Side-chain edits in a minibinder against a CENP-V/GFA domain-containing protein

The target is a bacterial CENP-V/GFA domain-containing protein.

Target sequence: MKGKGKCLCGSVKLEVEYASNELGACHCSMCRNWSGGPMLAIDCADSVKISGESNVVRYKSSDWAERGFCGKCGTHLFYFLVPNNQYHLPVGLLMSGDDYKLTHQIFIDEKPEYYEFKNETQNMTGAEVFAHFESGE

Starting binder sequence: LSELLVELFRLGIRELVKNGYMSQSQANYFFRKINAIAREFLNSGGKDHKKFSKDIADLVNEVMKSLDEKGKRTARDFMHYAYSVFKRAQQ

The predicted pose of the binder on its target:
């Protein structure tokens, strides 16, 4: 599946590829601080192509990750995992007509009580995200 | 995949020490704990997946409690990375 997105002012444009229409919601304190709510994101792997790179500001939250936004209009563009060049994009950034499904919520232990998703999802605490493995046997 | 999870845990601890968020003494404690969890899983014949996952989740929560806010930020980003590694391994 292919997607296109742009920041609000149009200075930054993205072209991406994604394997599924499945979304995750992250409730961790950093995502909520950055997004103003849980970050609803799609995994775009290493497929992101950026036009207008000079307008992208990258905040390095750790040696493991960066958060990118447009320096002109502030539109949030991605969460980037450095070791494997993996991008997660806010789903609202994409202009595709694809039907997205919320299937997972992570860091559910950091979710405040003032909101709730009705969707039937697999919910994991931060520790369960790390410790979660499925037997491939 | 159980060995991958154990090695990811060890990698995360080493990076916390390298970046100054955890002492080597505390890291050695956590290494002993993850080694014990791995040994118990092997003694089960590699079959008690629920206990293995629960024990590792409990250990991760213990690590998080030991960290200040900057260390927690690093740990959260590393957990996102670990999650992405598992997602890829399922493909």
């Amino acid at each position: 599946m292919k997607g296109k997105g742009k920041c609000l002012c149009g200075s930054v444009k993205l072209e991406v590829e994604y394997a599924s229409n499945e979304l995750g919601a992250c409730h961790c304190s950093m995502c909520r601080n950055w997004s103003g709510g849980p970050m609803l994101a799609i995994d775009c792997a290493d497929s992101v192509k950026i036009s207008g790179e000079s307008n992208v500001v990258r905040y390095k939250s750790s040696d493991w990750a960066e958060r990118g936004f447009c320096g002109k209009c502030g539109t949030h563009l991605f969460y980037f995992l450095v070791p494997n060049n993996q991008y997660h994009l806010p789903v609202g950034l994409l202009m595709s007509g694809d039907d997205y499904k919320l299937t997972h919520q992570i860091f559910i232990d950091e979710k405040p009580e003032y909101y709730e998703f009705k969707n039937e999802t697999q919910n994991m605490t931060g520790a369960e995200v790390f410790a979660h493995f499925e037997s491939g046997e | 995949l159980s060995e991958l999870l154990v090695e990811l845990f060890r990698l995360g601890i080493r990076e916390l020490v390298k970046n100054g968020y955890m002492s080597q003494s505390q890291a050695n404690y956590f290494f002993r704990k993850i080694n014990a969890i791995a040994r118990e899983f092997l003694n089960s014949g590699g079959k008690d997946h629920k206990k293995f996952s629960k024990d590792i989740a409990d250990l991760v929560n213990e690590v998080m409690k030991s960290l200040d806010e900057k260390g927690k930020r690093t740990a959260r980003d590393f957990m996102h990375y670990a999650y992405s590694v598992f997602k890829r391994a399922q493909q």

All structures and outcomes described here are computed predictions, and none has been checked by experiment.

1. R76L edits helix 4 of the starting design, our first reference for comparison. The binder's Arg76 lies against target Cys28, Met30 and Phe107 and forms a salt bridge with Glu110. Predicted affinity is about the same, so the reference stays. Leucine loses the salt bridge but keeps the other neighbours, while binder Leu1 and Ser2 gain contact with target Phe133. Covering the nonpolar patch may matter more here than pairing charges.

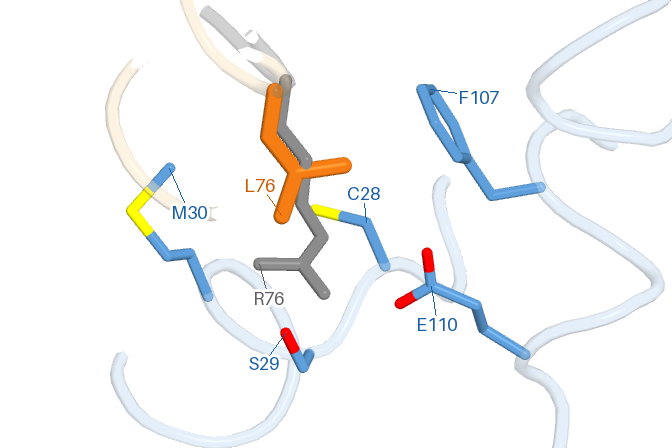
R76L beside target Cys28, Met30, Phe107 and Glu110, with the old side chain gray, the new one orange and target residues blue. Dashes in these pictures mark polar contacts in a single prediction; some don't hold up in repeat predictions, and the text doesn't count them.

2. Y81I replaces a helix 4 tyrosine that touches target Trp64, Pro83 and Asn84. The variant scores below the reference and is dropped. Isoleucine keeps Trp64 and Pro83 and reaches target Leu81, but it leaves Asn84, which also loses its hydrogen bond with binder Ser84. The long aromatic side chain probably spans this surface better than a short, branched one.

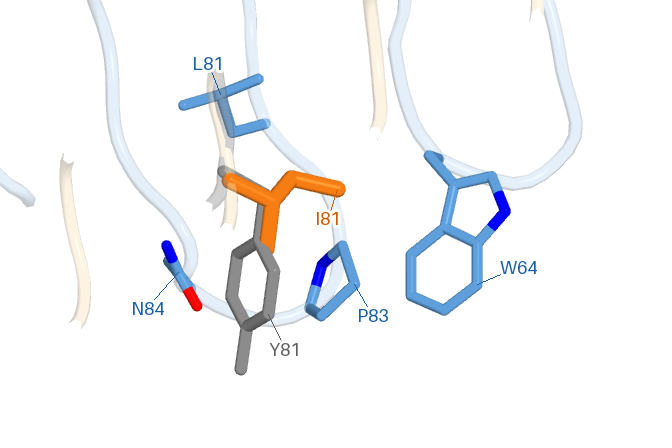
Y81I with target Trp64, Leu81, Pro83 and Asn84.

3. D77A changes a helix 4 aspartate that hydrogen-bonds to target Ser61, Ser62 and Tyr79 and touches Ala65. Predicted affinity is far lower, and the edit is rejected. Alanine touches only target Trp64, and a new hydrogen bond from binder Thr74 to target Asp63 does not compensate. The likely cause is that the clustered target hydroxyls lose the carboxylate that accepts their hydrogen bonds.

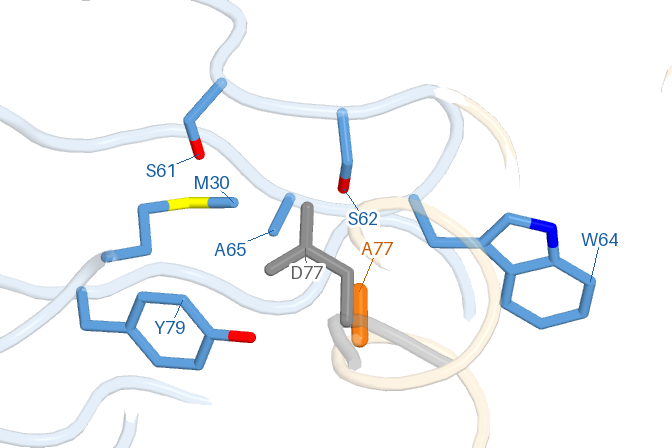
D77A with target Ser61, Ser62, Trp64, Ala65 and Tyr79.

4. T74E alters a helix 4 threonine that only grazes target Ser62 and Trp64. By the model, this design is more likely to bind, and it becomes the reference. Glutamate rests against Trp64 without forming a salt bridge, which suggests that the benefit comes from its longer reach to the indole ring.

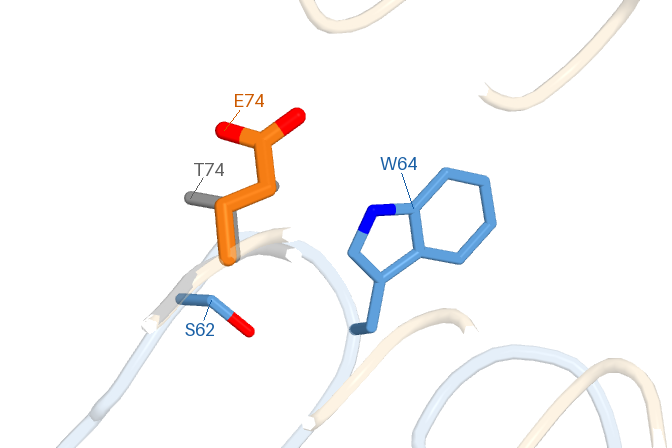
T74E with target Ser62 and Trp64.

5. M79I swaps a helix 4 methionine that sits against target Phe107 and Phe130. Predicted affinity is higher, so the reference now carries T74E+M79I. Isoleucine keeps both rings and adds target Val129, although binder Phe78 loses touch with Phe130. A branched, less flexible side chain may fit this hydrophobic patch more snugly.

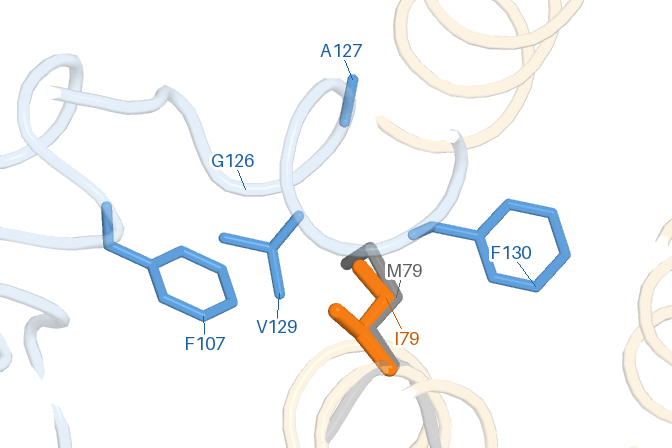
M79I with target Phe107, Val129 and Phe130.

6. K50W replaces a helix 3 lysine that contacts target Phe133. The variant scores about level with the reference and is not kept. Tryptophan meets the same residue, and binder Arg76 gains a hydrogen bond to target Ser29. The larger side chain finds no additional partner, which may be why it adds nothing.

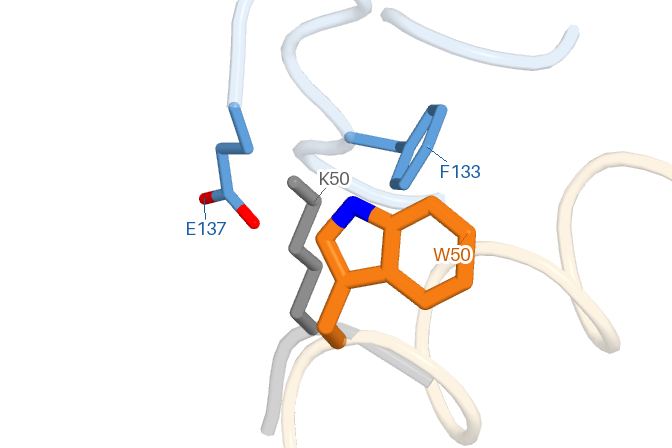
K50W with target Phe133 and Glu137.

7. R73D reverses the charge of a helix 4 residue lying against target Met30. Predicted affinity hardly moves, and the reference stands. Aspartate still touches Met30, while binder Arg76 picks up a hydrogen bond to target Ser29. The Met30 contact appears to need neither length nor positive charge.

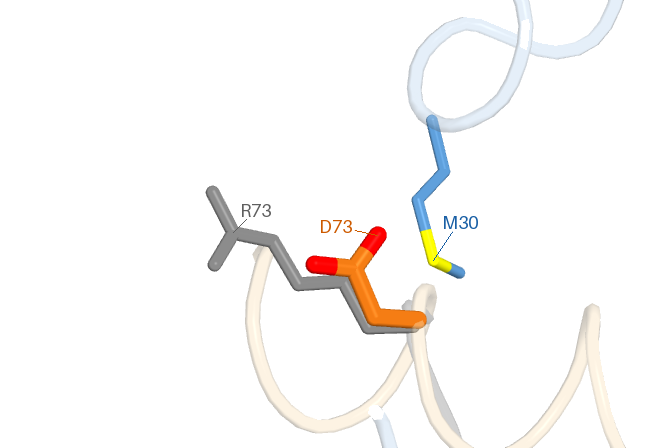
R73D with target Met30.

8. F86M changes a phenylalanine late in helix 4 that touches target His132. The design scores above the reference and replaces it, carrying T74E+M79I+F86M. Methionine contacts target Phe133 instead. Target Glu134 gains hydrogen bonds with binder His49 and the backbone of binder Ser2, and binder Leu5 trades target Ala131 for Glu134. A flexible side chain may let this end of the target helix settle against the binder, so part of the gain could be indirect.

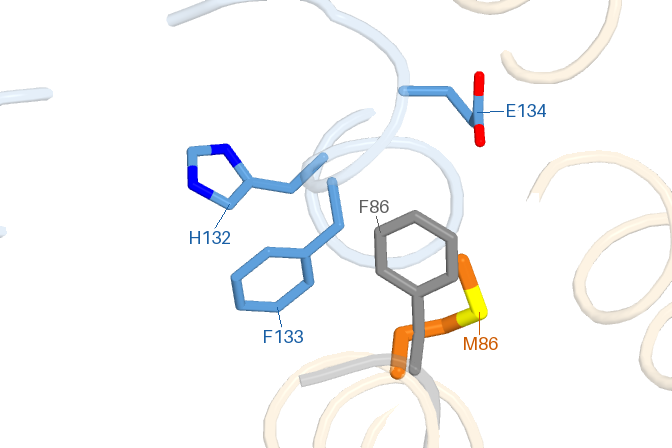
F86M with target His132, Phe133 and Glu134.

9. R76H replaces the arginine that covers target Cys28, Met30 and Phe107 and pairs with Glu110. By the model, the variant is about as likely to bind as the reference, so arginine stays. Histidine covers the same patch and hydrogen-bonds to Glu110. As with leucine, the salt bridge seems dispensable.

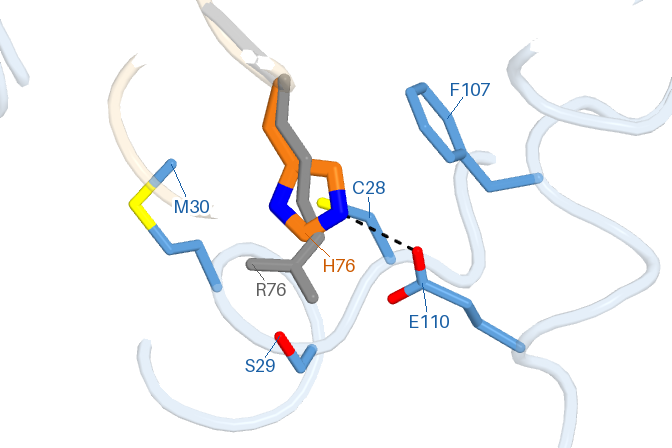
R76H with target Cys28, Met30, Phe107 and Glu110.

10. E15F edits a helix 1 glutamate that touches target Trp64 and sits near the similarly charged Asp63. Predicted affinity is essentially unchanged, and the edit is set aside. Phenylalanine contacts both residues, but binder Leu11 and Glu74 lose Trp64, and Glu74 now lies near Asp63, hydrogen-bonding to its backbone. The charge repulsion may simply have moved, with gains and losses cancelling.

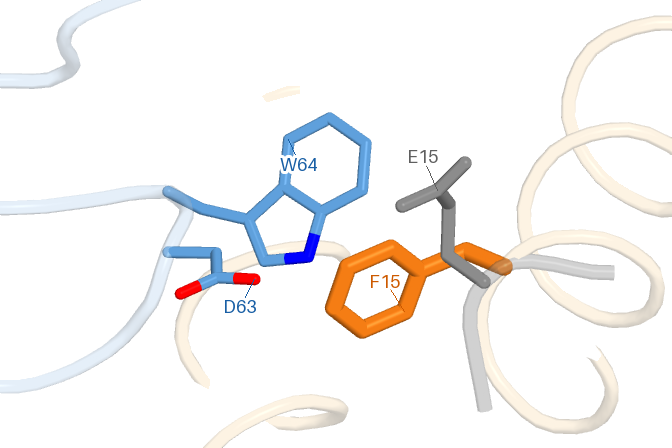
E15F with target Asp63 and Trp64.

11. D77T puts threonine in place of the aspartate bonded to target Ser61, Ser62 and Tyr79. This design scores far below the reference and is discarded. Threonine touches target Ser62, Trp64 and Ala65 but makes none of those hydrogen bonds. Together with D77A, this suggests that the site needs the carboxylate, and that a small polar side chain is no substitute.

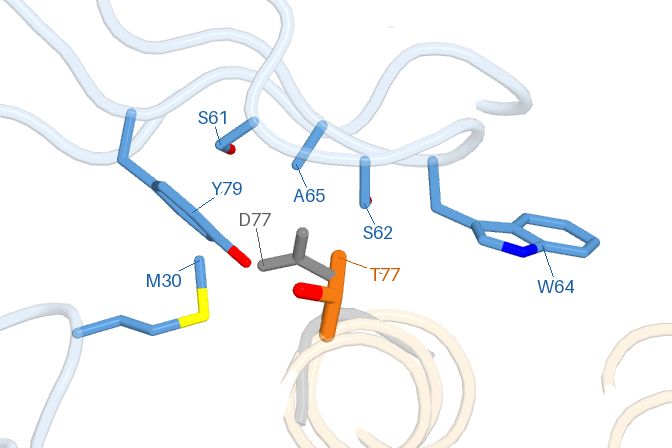
D77T with target Ser61, Ser62, Trp64, Ala65 and Tyr79.

12. L1P changes the binder's first residue, which only brushes target Phe133 and Glu134. Predicted affinity holds steady, and leucine is retained. Proline has only a glancing contact with Glu134, while binder Ser2 gains a hydrogen bond to that residue. Proline can disrupt a helix, but it probably costs little ahead of the start of helix 1.

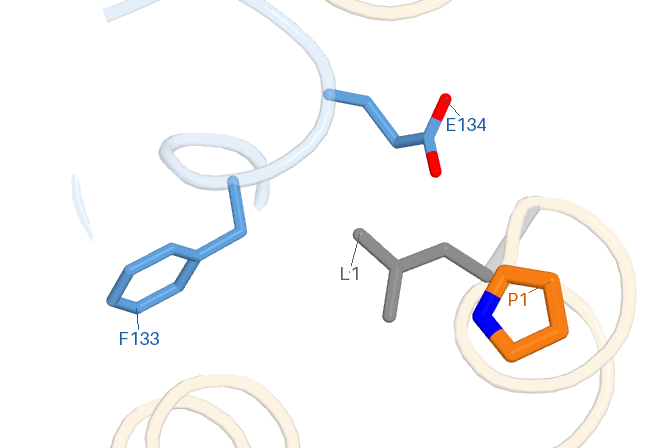
L1P with target Phe133 and Glu134.

13. R73D is now made in the reference containing F86M, where binder Arg73 touches target Met30 and also hydrogen-bonds to Tyr59. The two designs score about alike, so the reference is unchanged. Aspartate keeps Met30 but loses Tyr59, and binder Arg76 gives up some packing while bonding to target Ser29. The Tyr59 bond seems either minor or readily offset.

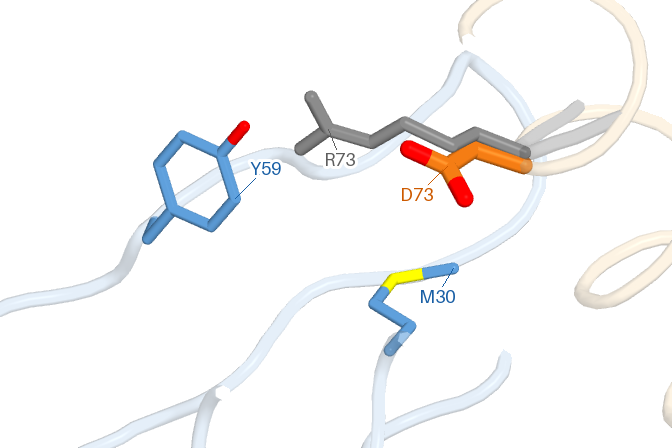
R73D with target Met30 and Tyr59.

14. R76Q substitutes a neutral amide for the arginine beside target Cys28, Met30, Phe107 and Glu110. The model finds binding about equally likely, and the edit is not carried forward. Glutamine keeps the nonpolar contacts and hydrogen-bonds to target Ser29 and Glu110. Leucine, histidine and glutamine all cover the same patch as arginine, which plausibly explains why each is tolerated.

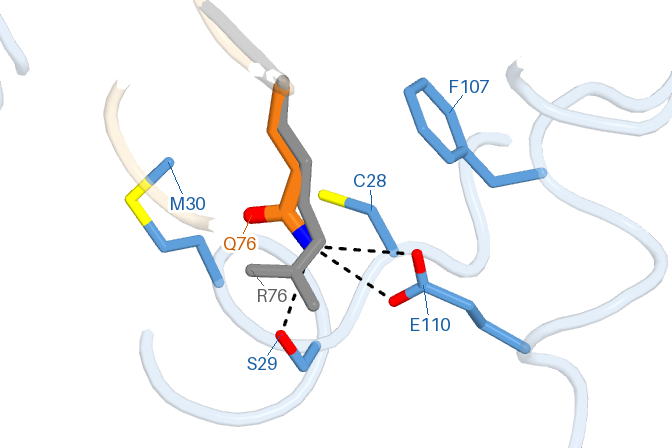
R76Q with target Cys28, Ser29, Met30, Phe107 and Glu110.

15. F9Y adds a hydroxyl to a helix 1 ring that meets target Phe130. There is no clear change in predicted affinity, so phenylalanine remains. Tyrosine makes the same contact, and binder Ser2 gains a hydrogen bond to target Glu134. The shared ring probably does the work, as the hydroxyl finds no partner on the target.

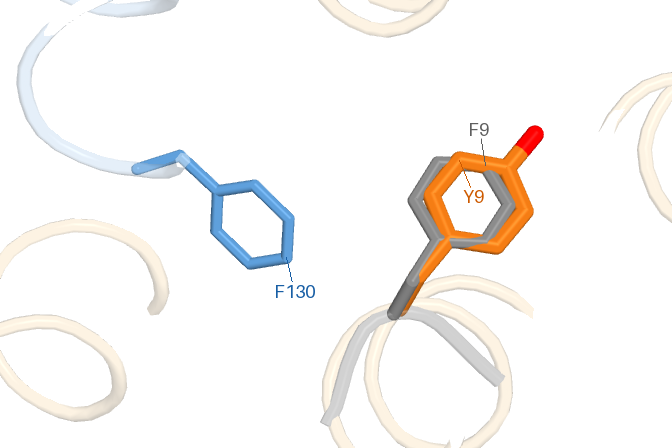
F9Y with target Phe130.

16. S23T alters a binder loop serine that has no lasting contact with the target. The variant scores on a par with the reference and is left behind. Threonine makes no lasting contact either, so its extra methyl group presumably has no bearing on the interface.

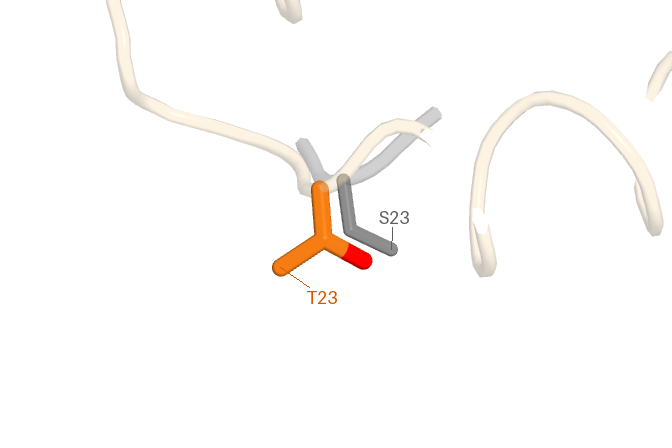
S23T, with no target residue near enough to be drawn.

17. L5Y replaces a helix 1 leucine lying against target Phe130 and Glu134. By the model, the variant is less likely to bind, and leucine stays. Tyrosine touches target Phe130, Ala131 and Phe133 and hydrogen-bonds to the backbone of His132 and Phe133. However, binder Ser2, His49 and Phe52 all lose their contacts with target Glu134. The bulky ring appears to displace an arrangement worth more than its own new bonds.

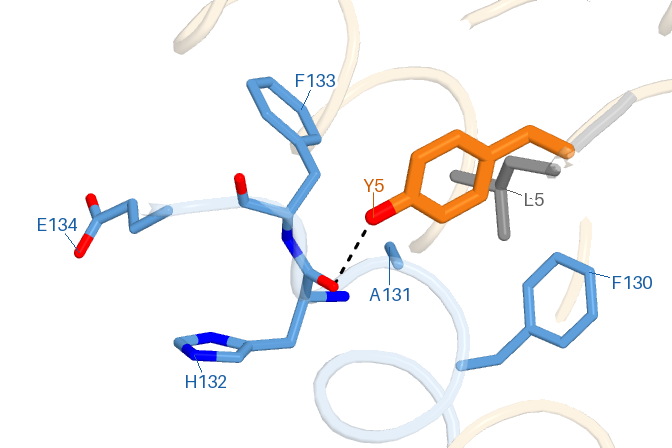
L5Y with target Phe130, Ala131, His132, Phe133 and Glu134.

18. I56E changes a helix 3 isoleucine that rests on target Phe130 and Ala131. Predicted affinity is much lower, and the edit is rejected. Glutamate keeps only Phe130, and binder Ser2, Leu5 and His49 lose their hold on target Glu134. A charge is probably costly against this nonpolar surface, and the disturbance seems to spread along the target helix.

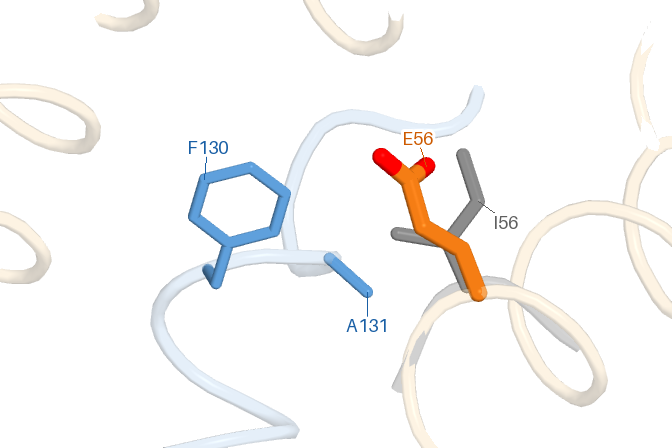
I56E with target Phe130 and Ala131.

The best design overall carries T74E+M79I+F86M, and its predicted affinity is far higher than that of the starting design. Its interface is modelled with confidence.

Final binder sequence: LSELLVELFRLGIRELVKNGYMSQSQANYFFRKINAIAREFLNSGGKDHKKFSKDIADLVNEVMKSLDEKGKREARDFIHYAYSVMKRAQQ

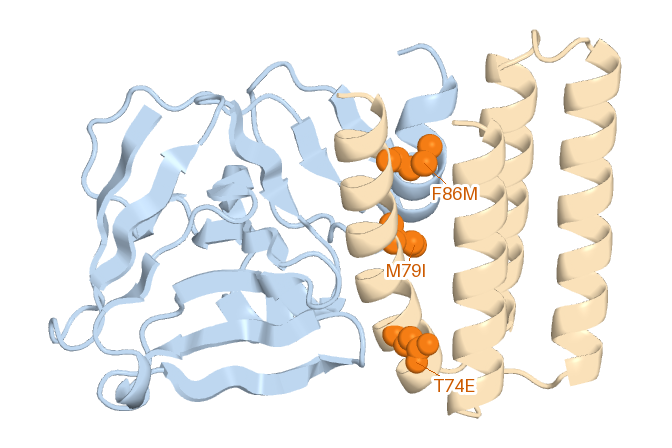
The whole final complex, with the target pale blue, the binder pale orange and the side chains that differ from the start as orange spheres.

The predictions favor a binder that combines a precise polar anchor with close hydrophobic packing. The anchor is binder Asp77, whose carboxylate meets target Ser61, Ser62 and Tyr79. The packing centres on target Phe130, surrounded by binder Leu5, Leu8, Phe9, Ile56, Val60, Ile79 and Ala82. Among the binder residues compared, the model prefers leucine at position 5 and isoleucine at 56 and 79, and accepts either phenylalanine or tyrosine at 9. Beside target Trp64, it favors a long glutamate at binder position 74 and an aromatic tyrosine at 81. Beside target Phe133, it favors a flexible methionine at binder position 86.

Binder position 76 accepts varied side chains that cover target Cys28, Met30 and Phe107, and the edits tried at binder positions 1, 15, 23, 50 and 73 make little difference. The predictions argue most strongly against removing the carboxylate at 77 or placing one at 56. They also disfavor trading the ring at 81 for isoleucine, and adding bulk at 5 that costs the contacts around target Glu134.